# Fitting a nanobody to the strands and loops of glutaredoxin 3

The surface the nanobody covered was a stretch of beta strands and loops, flanked by helices, on glutaredoxin 3 from Eubacterium. It offered acidic side chains, hydrophobic ones and exposed backbone.

Target sequence: MQNRKITLYTWPHCPFCISAKRLLKARGLQYEDYNILGKSAEKEDLIAKTGQTTVPYIFFDDELIGGYSELAALDDSGKLAEIFGK

Starting nanobody: QVQLQESGGGLVQAGGSLRLSCAASGHTSSTKAVGWFRQAPGKEREFVGAIRMLTGVTSYADSVKDRFTISRDNAKNTVYLEMNNLKPEDTAVYYCAAREGSQRDLRGPEYYSYWGQGTQVTVSS

Structure prediction before any mutation:
Amino acid sequence: MQNRKITLYTWPHCPFCISAKRLLKARGLQYEDYNILGKSAEKEDLIAKTGQTTVPYIFFDDELIGGYSELAALDDSGKLAEIFGK
Amino acid sequence: QVQLQESGGGLVQAGGSLRLSCAASGHTSSTKAVGWFRQAPGKEREFVGAIRMLTGVTSYADSVKDRFTISRDNAKNTVYLEMNNLKPEDTAVYYCAAREGSQRDLRGPEYYSYWGQGTQVTVSS
């Protein structure tokens, strides 16, 4: 069973957001997806808390992983499977 | 409430190697990253490198890249800084620090809530 919560803050048509969701689904990982398109207050809060200015924002529990590139790197190295016990 | 203790500092000749340890106790499960900082006489405290505890991803200052390596031993709640090919410019008090926040940038000392007391590293020519 999934031992950590995955949360995404995304724009629906962002290619990297789509890629991140596709990757997680391909690995059988459950996630919550929050659409923040047009929600500038939410985006500004994320920037202030994380220092990241681009979507997607990907969190494992309360820890920012980053965007798609960072998620993909964890997957490519086998660390994503290790973190989630797959 | 994490307590950090550095060890392994000392005097070493240029070109030599030294390994520092940062032992953590208390609420260590909440620590997201451990960073190493240093402060030389007459200089501001500067970032040396850091490791993310969940992923093992490391980041280093350009000045120490390829010479210093950060690793961890989760069973001992200890992070190491292995310093090779040491130069007189590396002479400083070295601090380890722990953070709980979600900031992407690992370099800012303001993101670290817990600090060790520091250990002196002196590199003689």

All the structures and binding effects here came from computer prediction, not from the bench. Each design was compared with the parent sequence, the best so far. Mutated residues belong to the nanobody, and the partners they touched belong to the target. Numbering runs sequentially along each chain, without an antibody scheme.

## 1. Arg52Gly, Gly56Ala, Ser102Asn

In CDR2, Arg52 formed a salt bridge with the target's Glu63, and Gly56 grazed Lys79. In CDR3, Ser102 hydrogen-bonded to the Asp62 backbone. As a result of these mutations, predicted affinity decreased. No reliable pose emerged; losing the salt bridge was one possible cause.

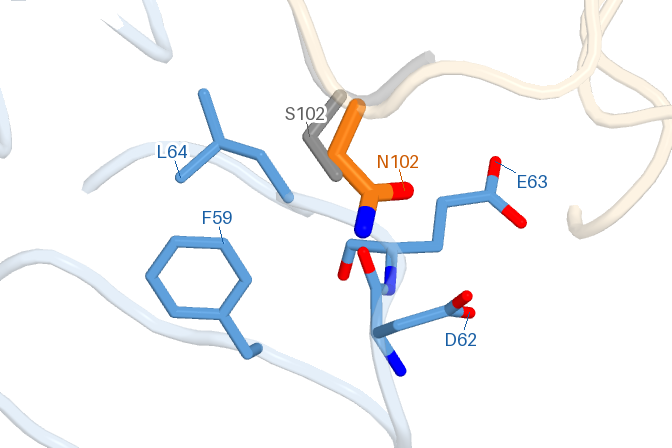
Ser102Asn laid onto the parent's pose, with the old side chain gray, the new one orange and the target's Asp62, Glu63 and Leu64 blue. Here and below, any dashes link polar atoms that lie close in one sampled model; some don't hold up in repeat predictions, and the text doesn't count them.

## 2. Lys32Arg, Gly56Trp, Asp105Asn

Lys32, in CDR1, paired with Asp62 and lay against Glu63. Gly56 brushed Lys79, and Asp105 brushed Thr50. With these mutations present, modelled binding appeared diminished. The complex could not be placed with confidence, perhaps because tryptophan needed room that glycine had not.

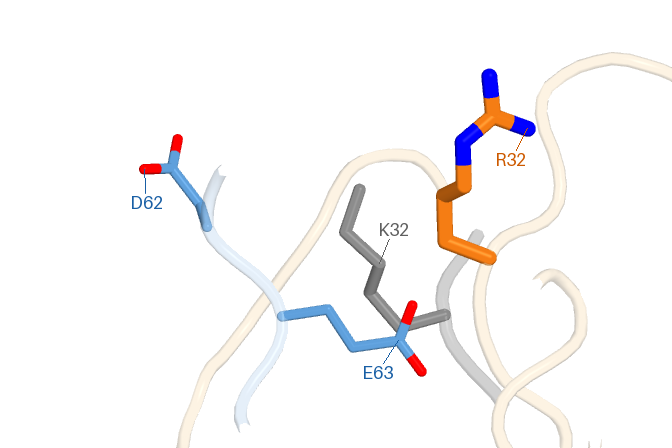
Lys32Arg beside the target's Asp62 and Glu63.

## 3. Lys32Leu, Arg52Lys, Gln103Phe

Lys32 and Arg52 held salt bridges to Asp62 and Glu63 respectively, while Gln103 bonded to the backbone of Ala48 and Lys49. Given these mutations, the variant was expected to surpass the parent sequence, and it replaced it.

Leu32 only grazed Glu63, Lys52 bonded to the Leu64 backbone, and Phe103 lay across Lys49, Thr50 and Gly51. The nanobody's Leu54 and Thr55 gained hydrogen bonds to Glu63. Better seating of CDR2 may have outweighed the lost salt bridges, though no single mutation could take credit.

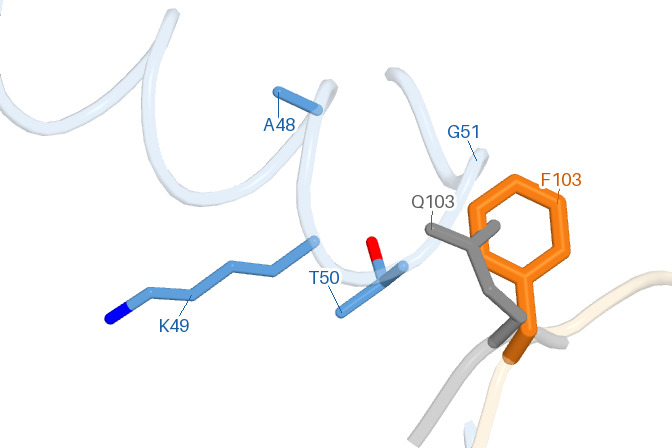
Gln103Phe beside the target's Ala48, Lys49, Thr50 and Gly51.

## 4. Leu32Phe, Leu54Ala, Arg104Lys

Leu32 skimmed Glu63, and Leu54 nestled against Arg4, Phe60, Asp61, Glu63 and Ile83. Arg104 bonded to Thr50 and Gln52 and formed a salt bridge with Glu70. Modeling suggested that the binder lost much of its affinity. No dependable pose remained, plausibly because two well-connected side chains were shortened together.

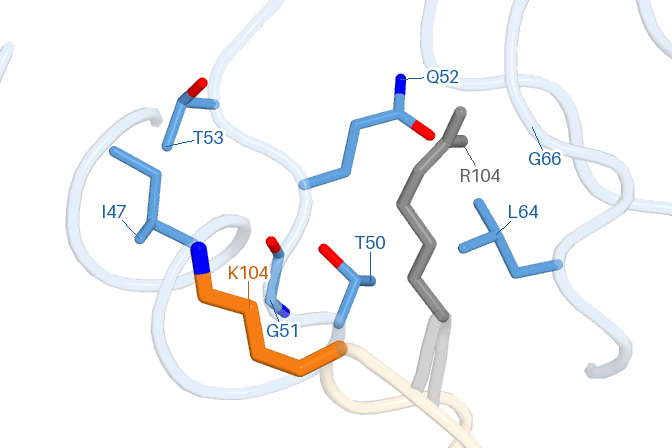
Arg104Lys laid onto the parent's pose, near the target's Thr50, Gly51 and Gln52.

## 5. Gly101Leu

Gly101, in CDR3, made only glancing contact with Asp62. As a result of this mutation, predicted affinity fell sharply, and the pose became uncertain. The loop probably needed either glycine's small size or its backbone freedom.

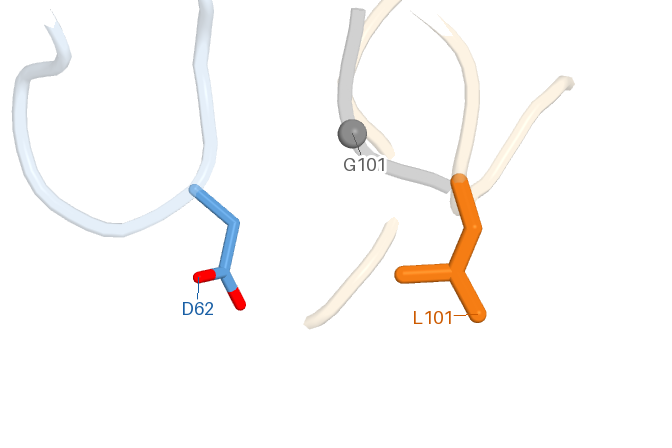
Gly101Leu laid onto the parent's pose, beside the target's Asp62.

## 6. Leu54Phe, Thr55Val, Gly101Asn

Leu54 rested on Phe60 and its neighbors, Thr55 bonded to Glu63 and touched Leu74 and Ile83, and Gly101 skimmed Asp62. In the presence of these mutations, modelled binding appeared greatly diminished. No trustworthy pose was found. Removing threonine's hydroxyl, enlarging position 54 or replacing the glycine could each have contributed.

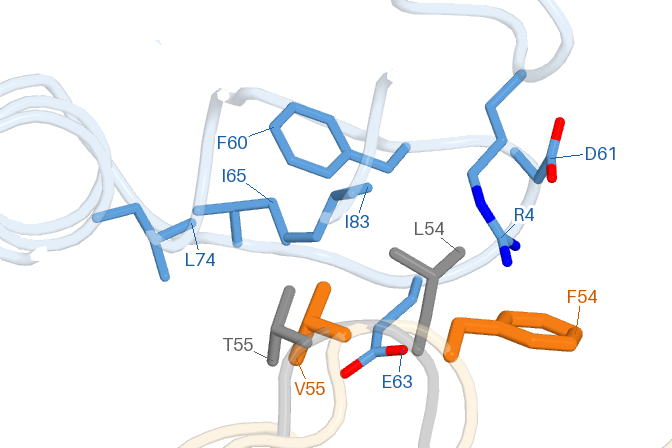
Thr55Val and Leu54Phe near the target's Phe60, Glu63, Leu74 and Ile83.

## 7. Ser30Gly, Lys52Tyr, Phe103Leu

Ser30 had no stable partner, Lys52 reached Glu63 and the Leu64 backbone, and Phe103 covered Lys49 through Gly51. Given these mutations, the variant was expected to fall far short of the parent sequence. Its placement was unresolved; tyrosine may have been a poor substitute for a flexible amine beside an acidic strand.

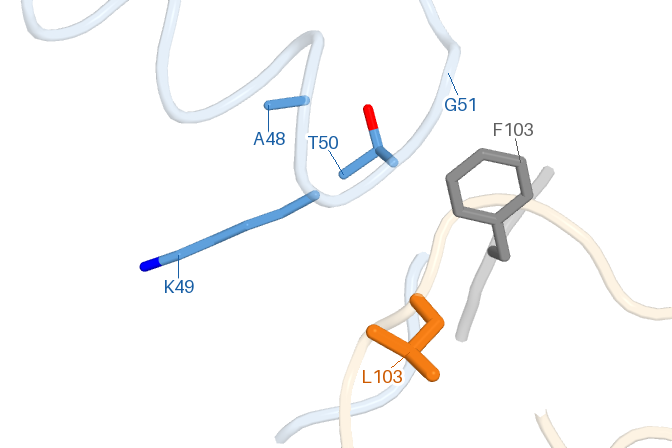
Phe103Leu beside the target's Lys49, Thr50 and Gly51.

## 8. Thr31Ile, Lys52Arg, Arg99Gln

Thr31 leaned on Asp62 and Glu63, Lys52 bonded to the Leu64 backbone, and Arg99 grazed Lys49. Modeling suggested a large loss of affinity, with no convincing pose. Arginine kept the charge at position 52 but may not have reproduced lysine's backbone bond.

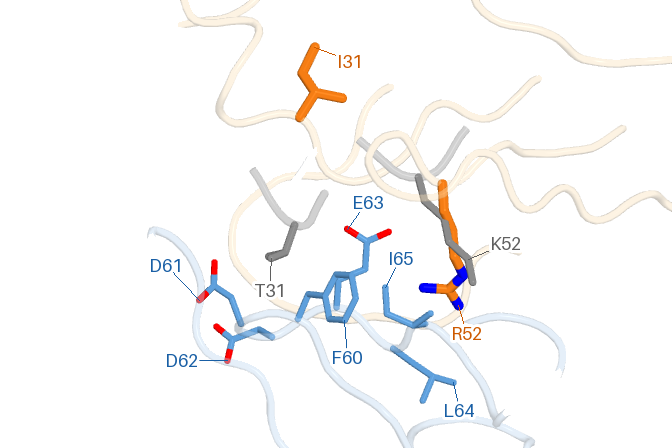
Lys52Arg and Thr31Ile near the target's Asp62, Glu63 and Leu64.

## 9. Thr31Asn

Thr31 sat in CDR1 against Asp62 and Glu63. As a result of this mutation, predicted affinity decreased.

Asn31 bonded to the Asp62 backbone, and other hydrogen bonds appeared. However, the nanobody's Leu54 lost its packing on Arg4 and Phe60, its Thr55 left Leu74, and its Arg72 approached the target's like-charged Arg4. The new bonds apparently did not repay those costs.

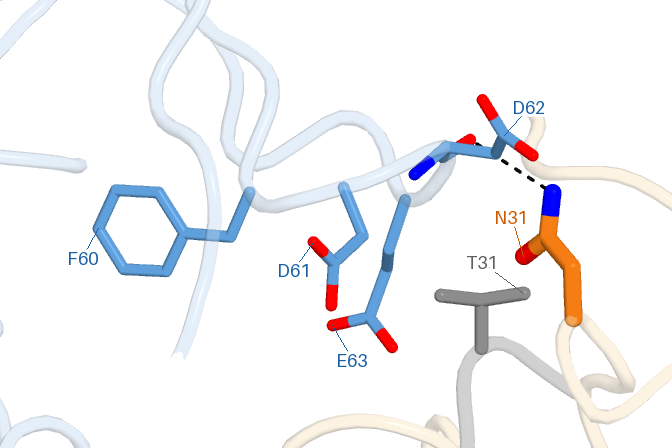
Thr31Asn beside the target's Asp62 and Glu63.

## 10. Ser30Asp, Phe103Tyr

Ser30 made no lasting contact, while Phe103 lay on Lys49, Thr50 and Gly51. With both mutations present, modelled binding appeared much weaker, and no clear pose emerged. An added negative charge near an acidic surface, or a poorly accommodated hydroxyl, might have been responsible.

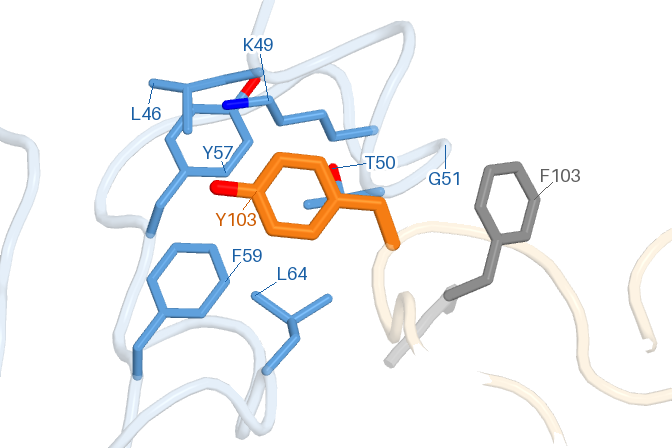
Phe103Tyr laid onto the parent's pose, near the target's Lys49, Thr50 and Gly51.

## 11. Leu54Ile

Leu54 touched Arg4, Phe60, Asp61, Glu63 and Ile83. Given this mutation, the variant was expected to outperform the parent sequence, and it was carried forward.

Ile54 kept those partners except Ile83, along with the backbone bond to Glu63. The nanobody's Leu32 settled onto Glu63, while its Phe103 left Lys49. The contacts did not clearly explain the gain, although isoleucine's branching may have steadied the loop.

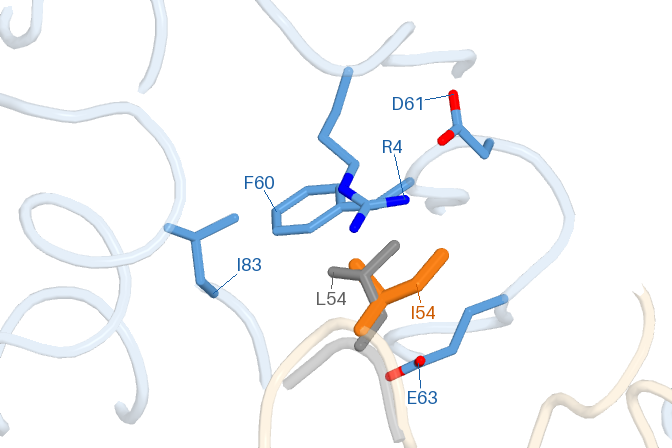
Leu54Ile among the target's Arg4, Phe60, Asp61, Glu63 and Ile83.

## 12. Thr55Ile

Thr55 bonded to Glu63 through both backbone and side chain, and fitted against Phe60, Leu74 and Ile83. Modeling suggested that the binder lost a great deal of affinity. No reliable pose survived. Despite the hydrophobic surroundings, this position seemed to need its hydroxyl or its compact size.

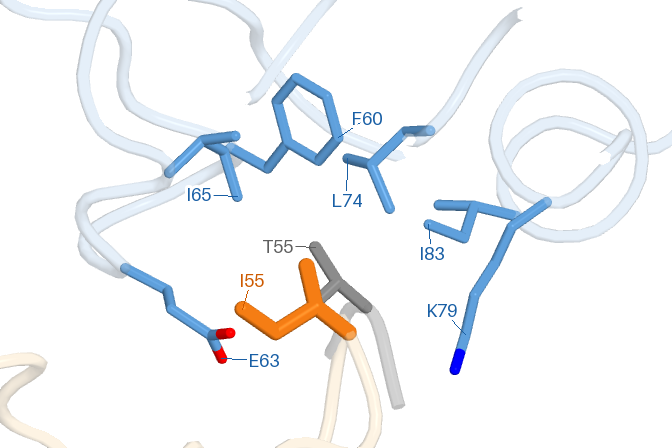
Thr55Ile near the target's Phe60, Glu63, Leu74 and Ile83.

## 13. Thr31Ile, Ser102Ala, Phe103Arg

Thr31 now had no steady partner. Ser102 touched Lys49 and bonded to the Asp62 backbone, and Phe103 rested on Thr50 and Gly51. As a result of these mutations, predicted affinity increased, and the variant became the parent sequence.

Ile31 made no stable contact, Ala102 kept Lys49, and Arg103 skimmed Ala48 through Gly51. These contacts left the gain unexplained, though arginine could suit the exposed carbonyls at that helix end.

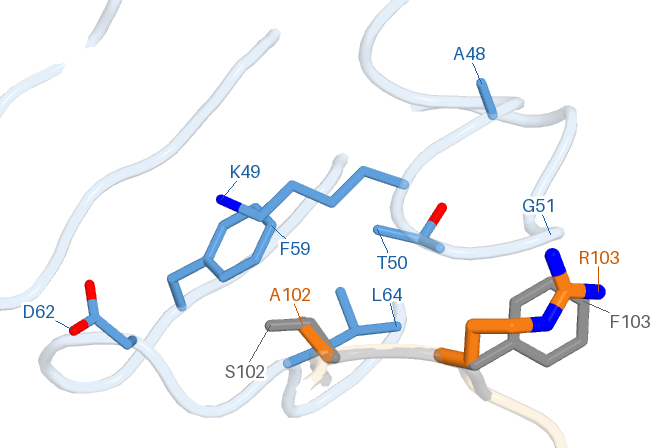
Ser102Ala and Phe103Arg near the target's Ala48, Lys49, Thr50, Gly51 and Asp62.

## 14. Lys52Arg, Val57Phe, Ala102Tyr

Lys52 bonded to the Leu64 backbone, Val57 brushed Leu74 and Lys79, and Ala102 touched Lys49. In the presence of these mutations, modelled binding appeared severely diminished.

Arg52 stayed against Glu63 but lacked the Leu64 bond. Phe57 reached Leu74, and Tyr102 met Thr50, Glu63 and Leu64. Meanwhile Thr55 lost Phe60, Leu74 and its backbone bond to Glu63, suggesting that the added bulk had unseated CDR2.

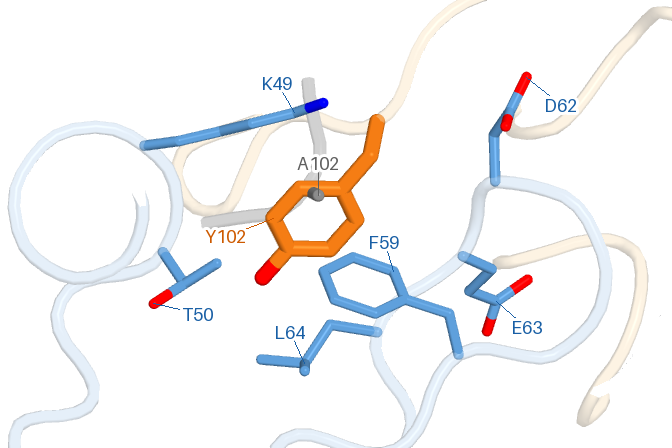
Ala102Tyr near the target's Thr50, Glu63 and Leu64.

## 15. Arg99Gln, Pro109Leu

Neither of these CDR3 residues held a steady contact with the target. Given the two mutations, the variant was expected to bind better than the parent sequence, and both were kept.

The new side chains also stayed off the target, but the nanobody's Arg103 gained a bond to the Lys49 backbone and its Arg104 packed against Gln52. The benefit was presumably indirect, through the shape of the loop.

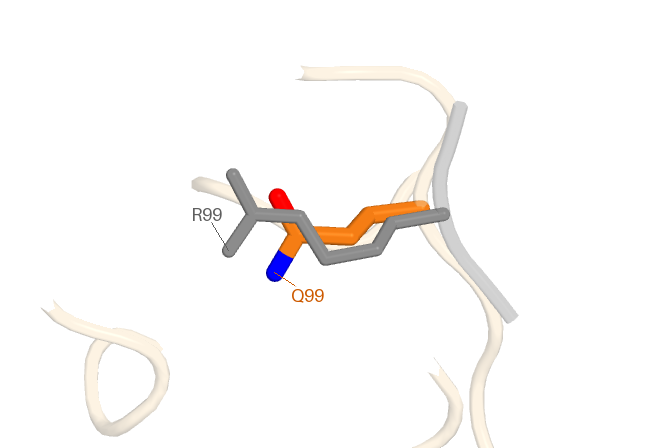
Arg99Gln, with no target residue close enough to draw.

## 16. Thr55Arg

Thr55 still bonded to Glu63 amid Phe60, Leu74 and Ile83. Modeling suggested a steep loss of affinity, and the pose was no longer dependable. Arginine could in principle pair with glutamate, but it was probably too long for this snug site.

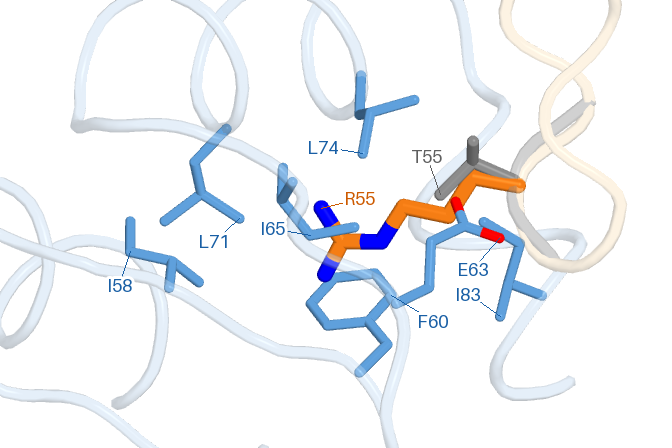
Thr55Arg laid onto the parent's pose, among the target's Phe60, Glu63, Leu74 and Ile83.

## What the target wanted

Design 15 was the best overall, with a confidently modelled interface and far better predicted binding than the start. It carried Thr31Ile, Lys32Leu, Arg52Lys, Leu54Ile, Arg99Gln, Ser102Ala, Gln103Arg and Pro109Leu.

Final nanobody: QVQLQESGGGLVQAGGSLRLSCAASGHTSSILAVGWFRQAPGKEREFVGAIKMITGVTSYADSVKDRFTISRDNAKNTVYLEMNNLKPEDTAVYYCAAQEGARRDLRGLEYYSYWGQGTQVTVSS

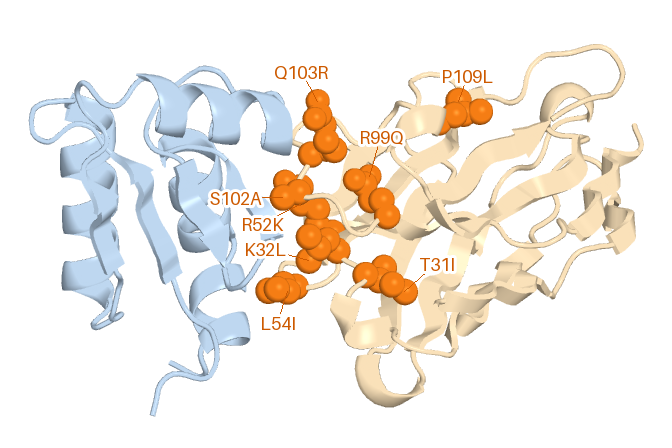
The final complex, with the target pale blue, the nanobody pale orange and the side chains changed from the start as orange spheres.

The predictions favored a CDR2 seated closely on the target's Glu63, with backbone bonds from nanobody positions 53 to 55. They favored lysine at 52 to reach the Leu64 backbone, isoleucine at 54 against Phe60, and threonine at 55 to combine a hydrogen bond with hydrophobic packing. Nearby, Leu32 rested on Asp62 and Glu63 without a salt bridge, and Gly56 bonded to Lys79.

In CDR3, the favored arrangement had Arg103 bonding to the backbone of the target's Ala48 and Lys49, and Arg104 engaging Thr50, Gln52 and Glu70, with small residues at 101 and 102.

The clearest things to avoid were a bulky residue at Gly101, a larger or nonpolar one at Thr55, and new contacts gained at the expense of CDR2 packing. Variants that altered Lys52, Gly56 or Arg104 also had weaker predicted binding, but those mutations always came with others, so their individual costs remained uncertain.